Side-chain edits to a minibinder against bacterial acylphosphatase

The surface of bacterial acylphosphatase that this binder covers runs from a helix near the amino terminus, across a loop, to another helix and its neighbouring strands. It mixes aromatic side chains with charged ones, and the 70-residue minibinder lays two helices across it. All structures and binding effects described here are model predictions, and experiments might show something different.

Target sequence: MARRTRNRSEIIARRFVSRQQPTRTQPFVERWRWIIQGQVQGVGFRASCSRRALDMGLKGWVRNLQDGSVEVQAEGPPIALAELRAWCEKGPLGAQVKRVKPCQMPVRGDDWFEVRY

Starting binder sequence: NEYIEDIKLLLEILSYYNKLIKYFQKKLKKSTSEDDREFYYNMIKKYKKKRKEALKELKQVIKEMEEDAQ

Backbone model:
């Protein structure tokens, strides 16, 4: 007969908390990818996005794609992620954002938010 | 008691889902952009589903605790 030796609290946390090593006091963490389409390269988008993400405590990266779009991957608390997405809909002065395509991603556990080239 | 620890964790999880649902409901109410409204609606739907699943788990833990007390 199998004993009840599994830590149920860890199972519960894994099911309902998006973290690699969940604890009872840690905030929920999610990861999102946003593809920013429009006139969004060459307007300071990556630098401004990185500054905003760092200020919000988010991890991940921002980079230009060859098709003229910008990729943002951000990881952190859902409310901070929603705030960064809302900023991405506008972008910095000089940007013309036409669309932000969302995709939820698995959490990676990034330590930093960086500009990728 | 392991059951009490599990119940406390699930209550914290439920409280946090309620906070997220309320936040996105407020954003949806104020939003006029079609893309924003779709995003906020989908987030509300997601966290309501997670809340329902967490509530089901809470009820199961309570049931098991009561059975073990007999």
């Amino acid at each position: 007969m199998a004993r009840r030796t599994r830590n149920r609290s860890e199972i519960i946390a894994r099911r309902f908390v998006s973290r690699q090593q969940p604890t009872r006091t840690q905030p929920f963490v999610e990861r999102w990818r946003w593809i920013i389409q429009g006139q969004v390269q060459g307007v300071g988008f990556r630098a401004s996005c990185s500054r905003r993400a760092l200020d919000m405590g988010l991890k991940g990266w921002v980079r230009n794609l060859q098709d003229g779009s910008v990729e943002v991957q951000a990881e952190g608390p859902p409310i901070a992620l929603a705030e960064l997405r809302a900023w991405c809909e506008k972008g910095p002065l000089g940007a013309q954002v036409k669309r932000v395509k969302p995709c939820q991603m698995p959490v990676r556990g990034d330590d930093w938010f960086e500009v990728r080239y | 008691n392991e059951y009490i620890e599990d119940i406390k964790l699930l209550l914290e999880i439920l409280s946090y889902y309620n906070k997220l649902i309320k936040y996105f409901q407020k954003k949806l109410k104020k939003s006029t952009s079609e893309d924003d409204r779709e995003f906020y609606y989908n987030m509300i739907k997601k966290y309501k589903k997670k809340r329902k699943e967490a509530l089901k788990e809470l009820k199961q833990v309570i049931k098991e605790m009561e059975e073990d007390a007999q």

Each variant is compared with the parent, the best design up to that point. Residues belong to the binder unless assigned to the target.

The combination I13L, D36W, F39D and V61W is likely a major setback. The model cannot place this variant reliably. In the parent, F39 rests against target W32 and R85, and D36 forms a salt bridge with that arginine. Removing both the ring and the bridge may be costly, although the other edits could contribute.

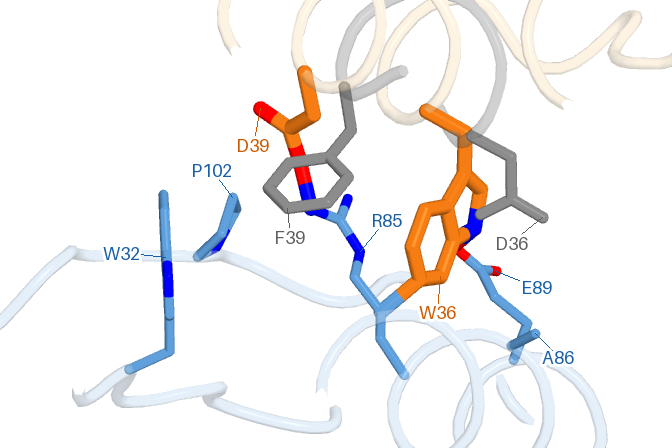
D36W and F39D near target W32, R85 and E89, with old side chains gray, new ones orange and target residues blue. Each close-up shows one of several predicted models, with close polar atoms joined by dashes; only those that persist from model to model count as bonds in the text.

K19I with D35E gives no appreciable change in predicted binding. Position 19 makes no lasting contact either way. D35 lies near the like charge of target E89, and the longer glutamate keeps that charge while only grazing target R85 and E89.

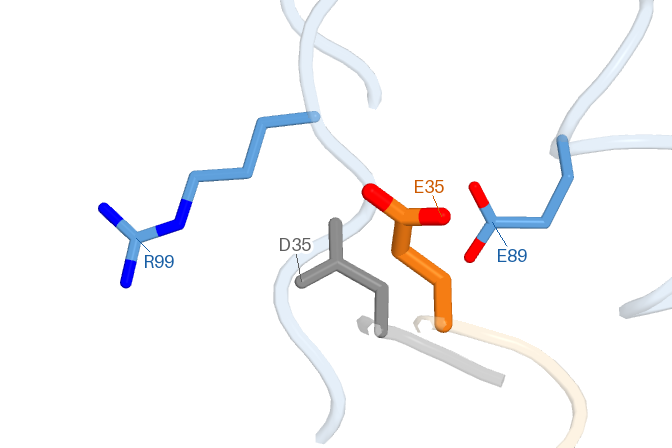
D35E with target E89 and R99.

Once L20D and Y47K are made, the binder is expected to grip far more loosely than the parent. No dependable pose emerges. L20 ordinarily covers target P78 and I79, while Y47 meets target P78 and hydrogen-bonds to target E30. Placing charges against this nonpolar patch plausibly costs more in lost hydration than it returns.

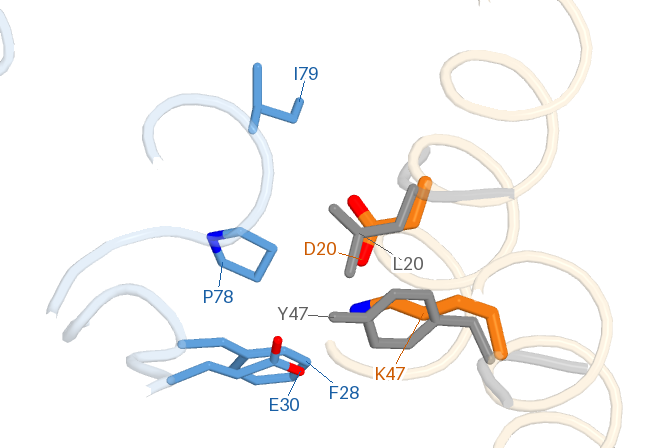
L20D and Y47K, overlaid on the parent's pose, with target F28, E30, P78 and I79.

Y3W, F39E, Y40W and Q60Y probably make a much worse binder. Its position on the target is uncertain. Y3 touches target R4 in the parent and positions 40 and 60 are peripheral, so suspicion falls on another acid replacing the ring beside target W32, though that edit is not isolated.

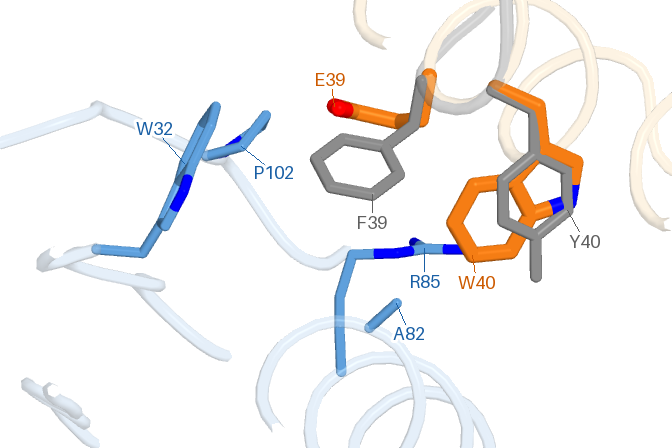
F39E and Y40W, overlaid on the parent's pose, with target W32, A82, R85 and P102.

With L9K and Y16N, predicted affinity is greatly diminished. The complex has no trustworthy geometry. The parent sets L9 against target S9 and I12, and Y16 against target F28, so the pair may remove too much nonpolar surface from the first helix.

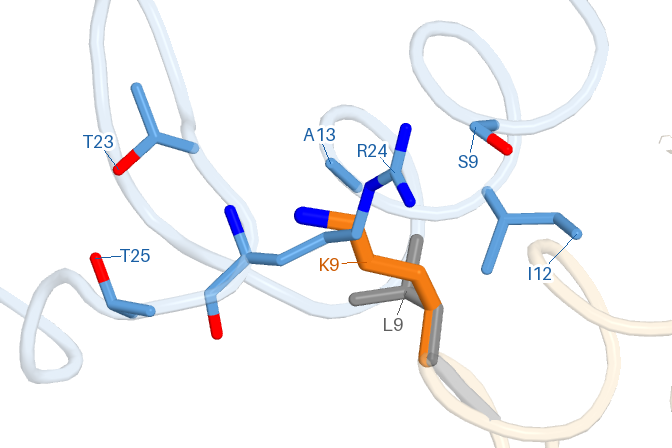
L9K, overlaid on the parent's pose, with target S9, I12 and R24.

Once K19Y, F24Y, Y40L and A54T are made, the modelled interaction is severely undermined. The binder finds no settled placement. F24 normally meets target A82 and A54 meets target F16, and an added hydroxyl or a branched side chain may fit these nonpolar contacts poorly.

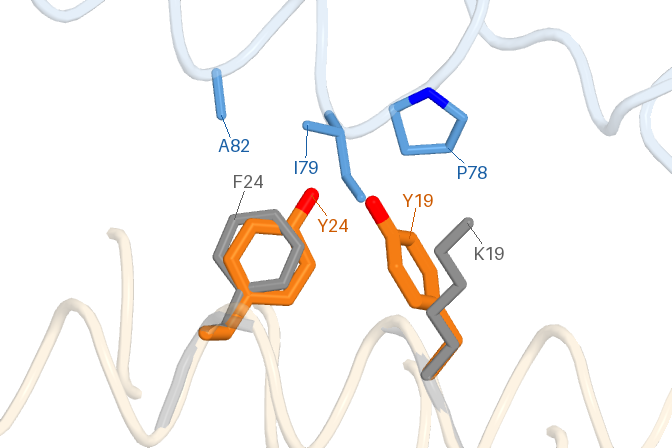
F24Y and K19Y, overlaid on the parent's pose, with target P78, I79 and A82.

Y16A with D35Y is likely a large step backward. No reliable complex is obtained. Alanine offers target F28 much less surface than Y16 does, while tyrosine adds bulk near target E89, and either could be responsible.

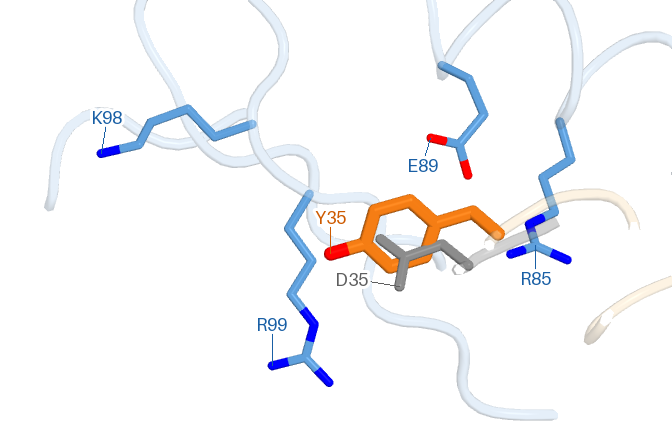
D35Y with target R85, E89, K98 and R99.

Y23H and E53Q yield a far worse predicted binder. Its pose is unresolved. Y23 lies across target I79 and A82 and hydrogen-bonds to target E83, a combination the shorter histidine may not manage. E53, which touches target F16, also loses its charge.

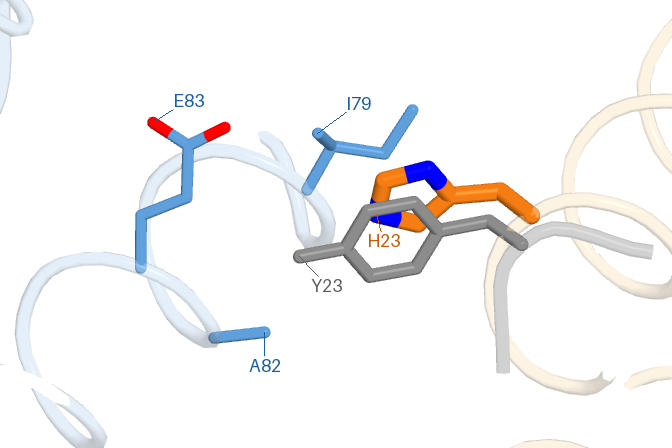
Y23H with target I79, A82 and E83.

After D6P and L9Y, the binder should hold about as tightly as the parent. The pose shifts, however. P6 gives up the aspartate's hydrogen bonds to target S9 and meets target F16, while Y9 leaves target S9 and I12 for Q21 and P22. New contacts apparently offset the old, and the parent is kept.

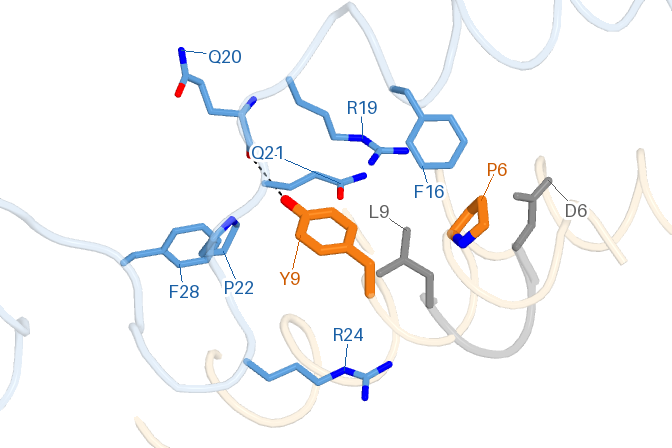
L9Y and D6P with target F16, Q21 and P22.

I4L with F39W is probably a better binder. Position 4 has no persistent contact before or after. W39 keeps the phenylalanine's contacts with target W32 and R85 and extends to target A82 and P102, suggesting that the larger ring fills this site more completely. Both edits pass into the new parent.

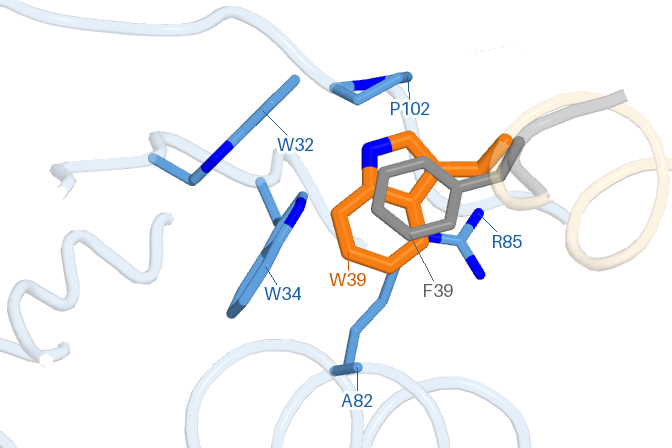
F39W with target W32, W34, A82, R85 and P102.

For Y3M, S33R, W39Q and K50Y, computed affinity falls far below the parent's. The model offers no convincing placement. Positions 3, 33 and 50 have little or no contact in the parent, so losing the tryptophan beside target W32 is the most plausible cause.

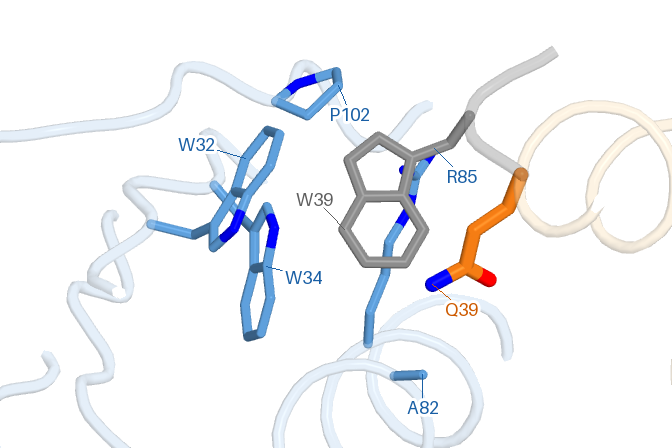
W39Q with target W32, W34, A82, R85 and P102.

Once E2Q, Y3H, D36H and Y47F are made, the predicted interaction is badly weakened. The binding geometry is uncertain. Histidine removes the acid that pairs with target R85, and phenylalanine lacks the hydroxyl that bonds to target E30, but their effects cannot be separated.

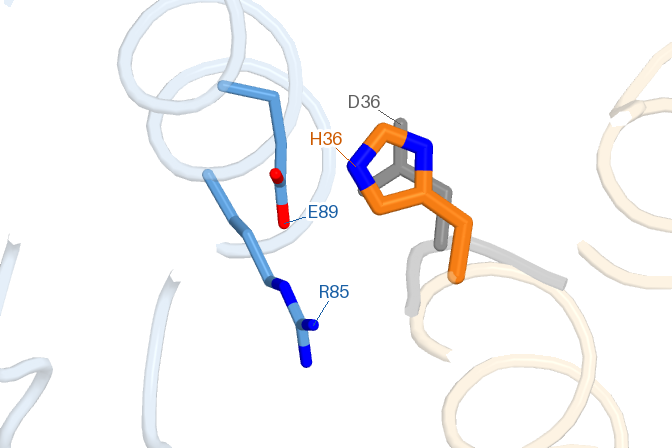
D36H with target R85 and E89.

D35E with K59E is likely a wash. E35 now forms a salt bridge with target R99, and position 59 stays clear of the interface. Elsewhere E2 gains a bridge to target R4 and K46 loses its hydrogen bond to target Q104. These exchanges bring no evident advantage, and the parent stands.

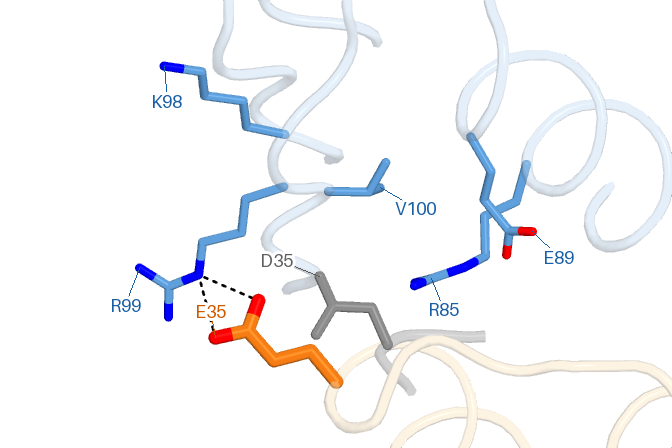
D35E with target R85, E89 and R99.

D6A, Y47R, A54I and Q60E give a much poorer binder in the model. No credible pose is found. The edits remove the hydrogen bond from D6 to target S9, take the ring of Y47 off target P78, and may crowd target F16 at position 54.

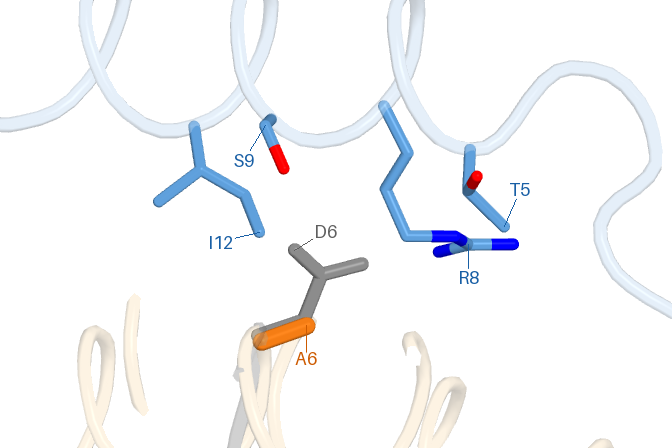
D6A, overlaid on the parent's pose, with target R8, S9 and I12.

With Q60L and D68P in place, the expected grip is about the same as the parent's. Neither new residue holds a contact, and D68 only brushes target M1 beforehand. Contacts with target R8, F16 and V17 lapse elsewhere without apparent cost, and neither edit is kept.

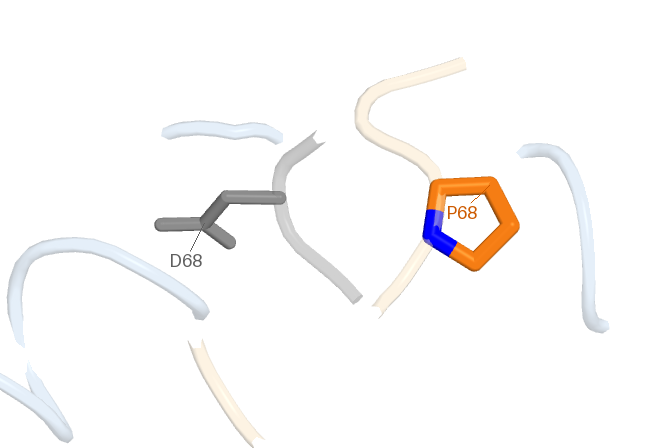
D68P, with the parent overlaid on the new pose and no target residue close enough to draw.

Y16W with F24Y probably binds far worse. W16 adds target Q26 and P27 to the existing contact with F28, and Y24 still meets target A82, so the contacts do not explain the decline. F24Y also appears in an earlier poor variant, which makes it a suspect without isolating it.

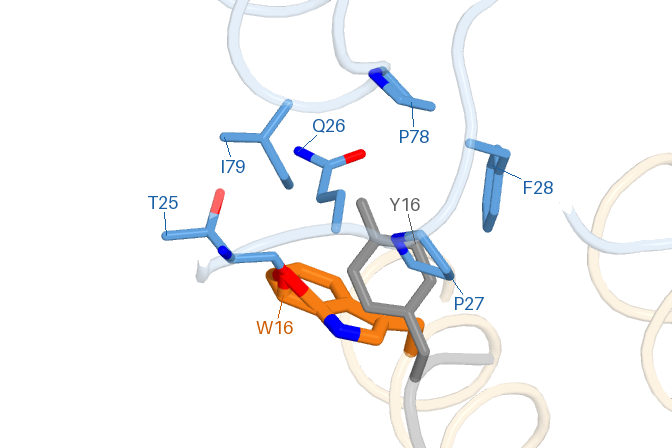
Y16W with target Q26, P27 and F28.

For D6Q, L9G, Y47Q and A54E, predicted affinity is sharply reduced. The binder cannot be positioned with confidence. Glycine removes the side chain that meets target I12 and R24 and may loosen the helix, while polar replacements face target P78 and F16 from positions 47 and 54.

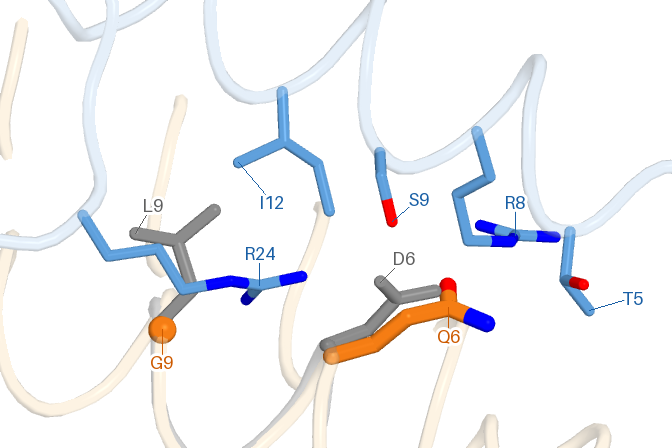
D6Q and L9G, overlaid on the parent's pose, with target R8, S9, I12 and R24.

Once E2Y and D36S are made, the modelled interaction is greatly strengthened. Y2 lies against target R8, whereas E2 only skims target T5 and R6. S36 trades the salt bridge to target R85 for hydrogen bonds with both target R85 and E89, plausibly relieving repulsion from the latter. The pose shifts, with D35 bonding to the backbone of target V100, E64 pairing with target R15, and D6 losing its contacts. This variant becomes the parent.

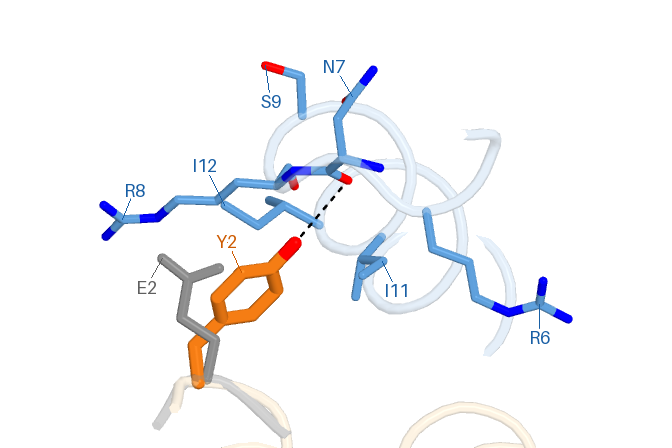
E2Y, with the previous parent overlaid on the new pose, near target R6, R8 and S9.

Y2E, Y16Q, Y17F and K19I together are likely an improvement. Q16 touches target P27 as well as F28, F17 keeps the contact with target F28, and I19 remains marginal. The pose shifts again, restoring the contacts of D6 with target R8, S9 and I12 and breaking the bridge from E64 to target R15. No single edit can be credited, but reversing E2Y without a net penalty suggests that D36S drives the preceding gain. All four edits are carried forward.

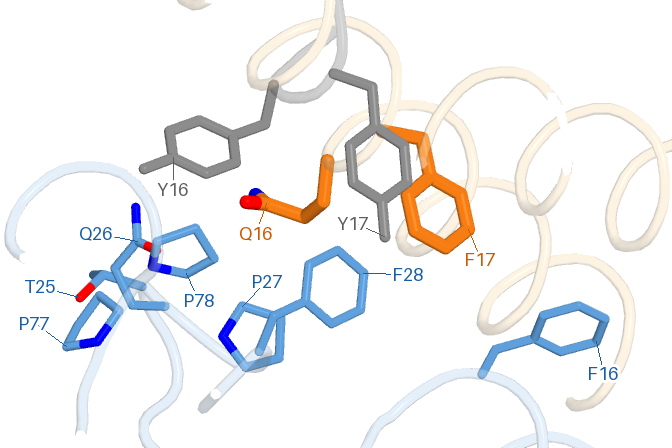
Y16Q and Y17F with target F16, P27 and F28.

This last variant is the best design overall, with a confidently modelled interface and far better predicted binding than the start. It carries I4L, Y16Q, Y17F, K19I, D36S and F39W.

Final binder sequence: NEYLEDIKLLLEILSQFNILIKYFQKKLKKSTSEDSREWYYNMIKKYKKKRKEALKELKQVIKEMEEDAQ

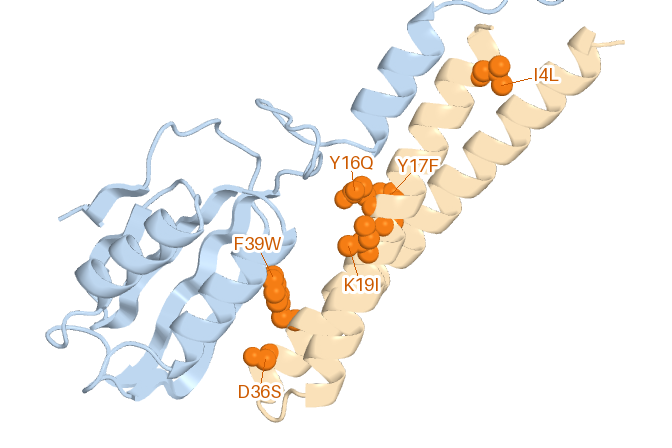
The final complex, with the target pale blue, the binder pale orange and side chains that differ from the start as orange spheres.

Against this target, the predictions favor a large aromatic at binder position 39, where tryptophan spans target W32, W34, A82, R85 and P102. At position 36 they favor a small, neutral hydrogen-bonding residue between the opposite charges of target R85 and E89. They also favor keeping nonpolar side chains at 13, 17, 20 and 24 against target F16, F28, P78, I79 and A82, and the small A54 beside target F16. Tyrosines at 23 and 47 combine nonpolar contact with hydrogen bonds to target E83 and E30, while position 16 accepts glutamine. Around the edge, K27 and K46 pair with those same target acids, and E57 and E64 with target R8.

The predictions disfavor acidic or polar replacements at 39, bulky rings at 36, a charge at 20, tyrosine at 24 and any tested replacement of Y23, Y47 or A54. Because every variant combines edits, these preferences remain inferences rather than separately established effects.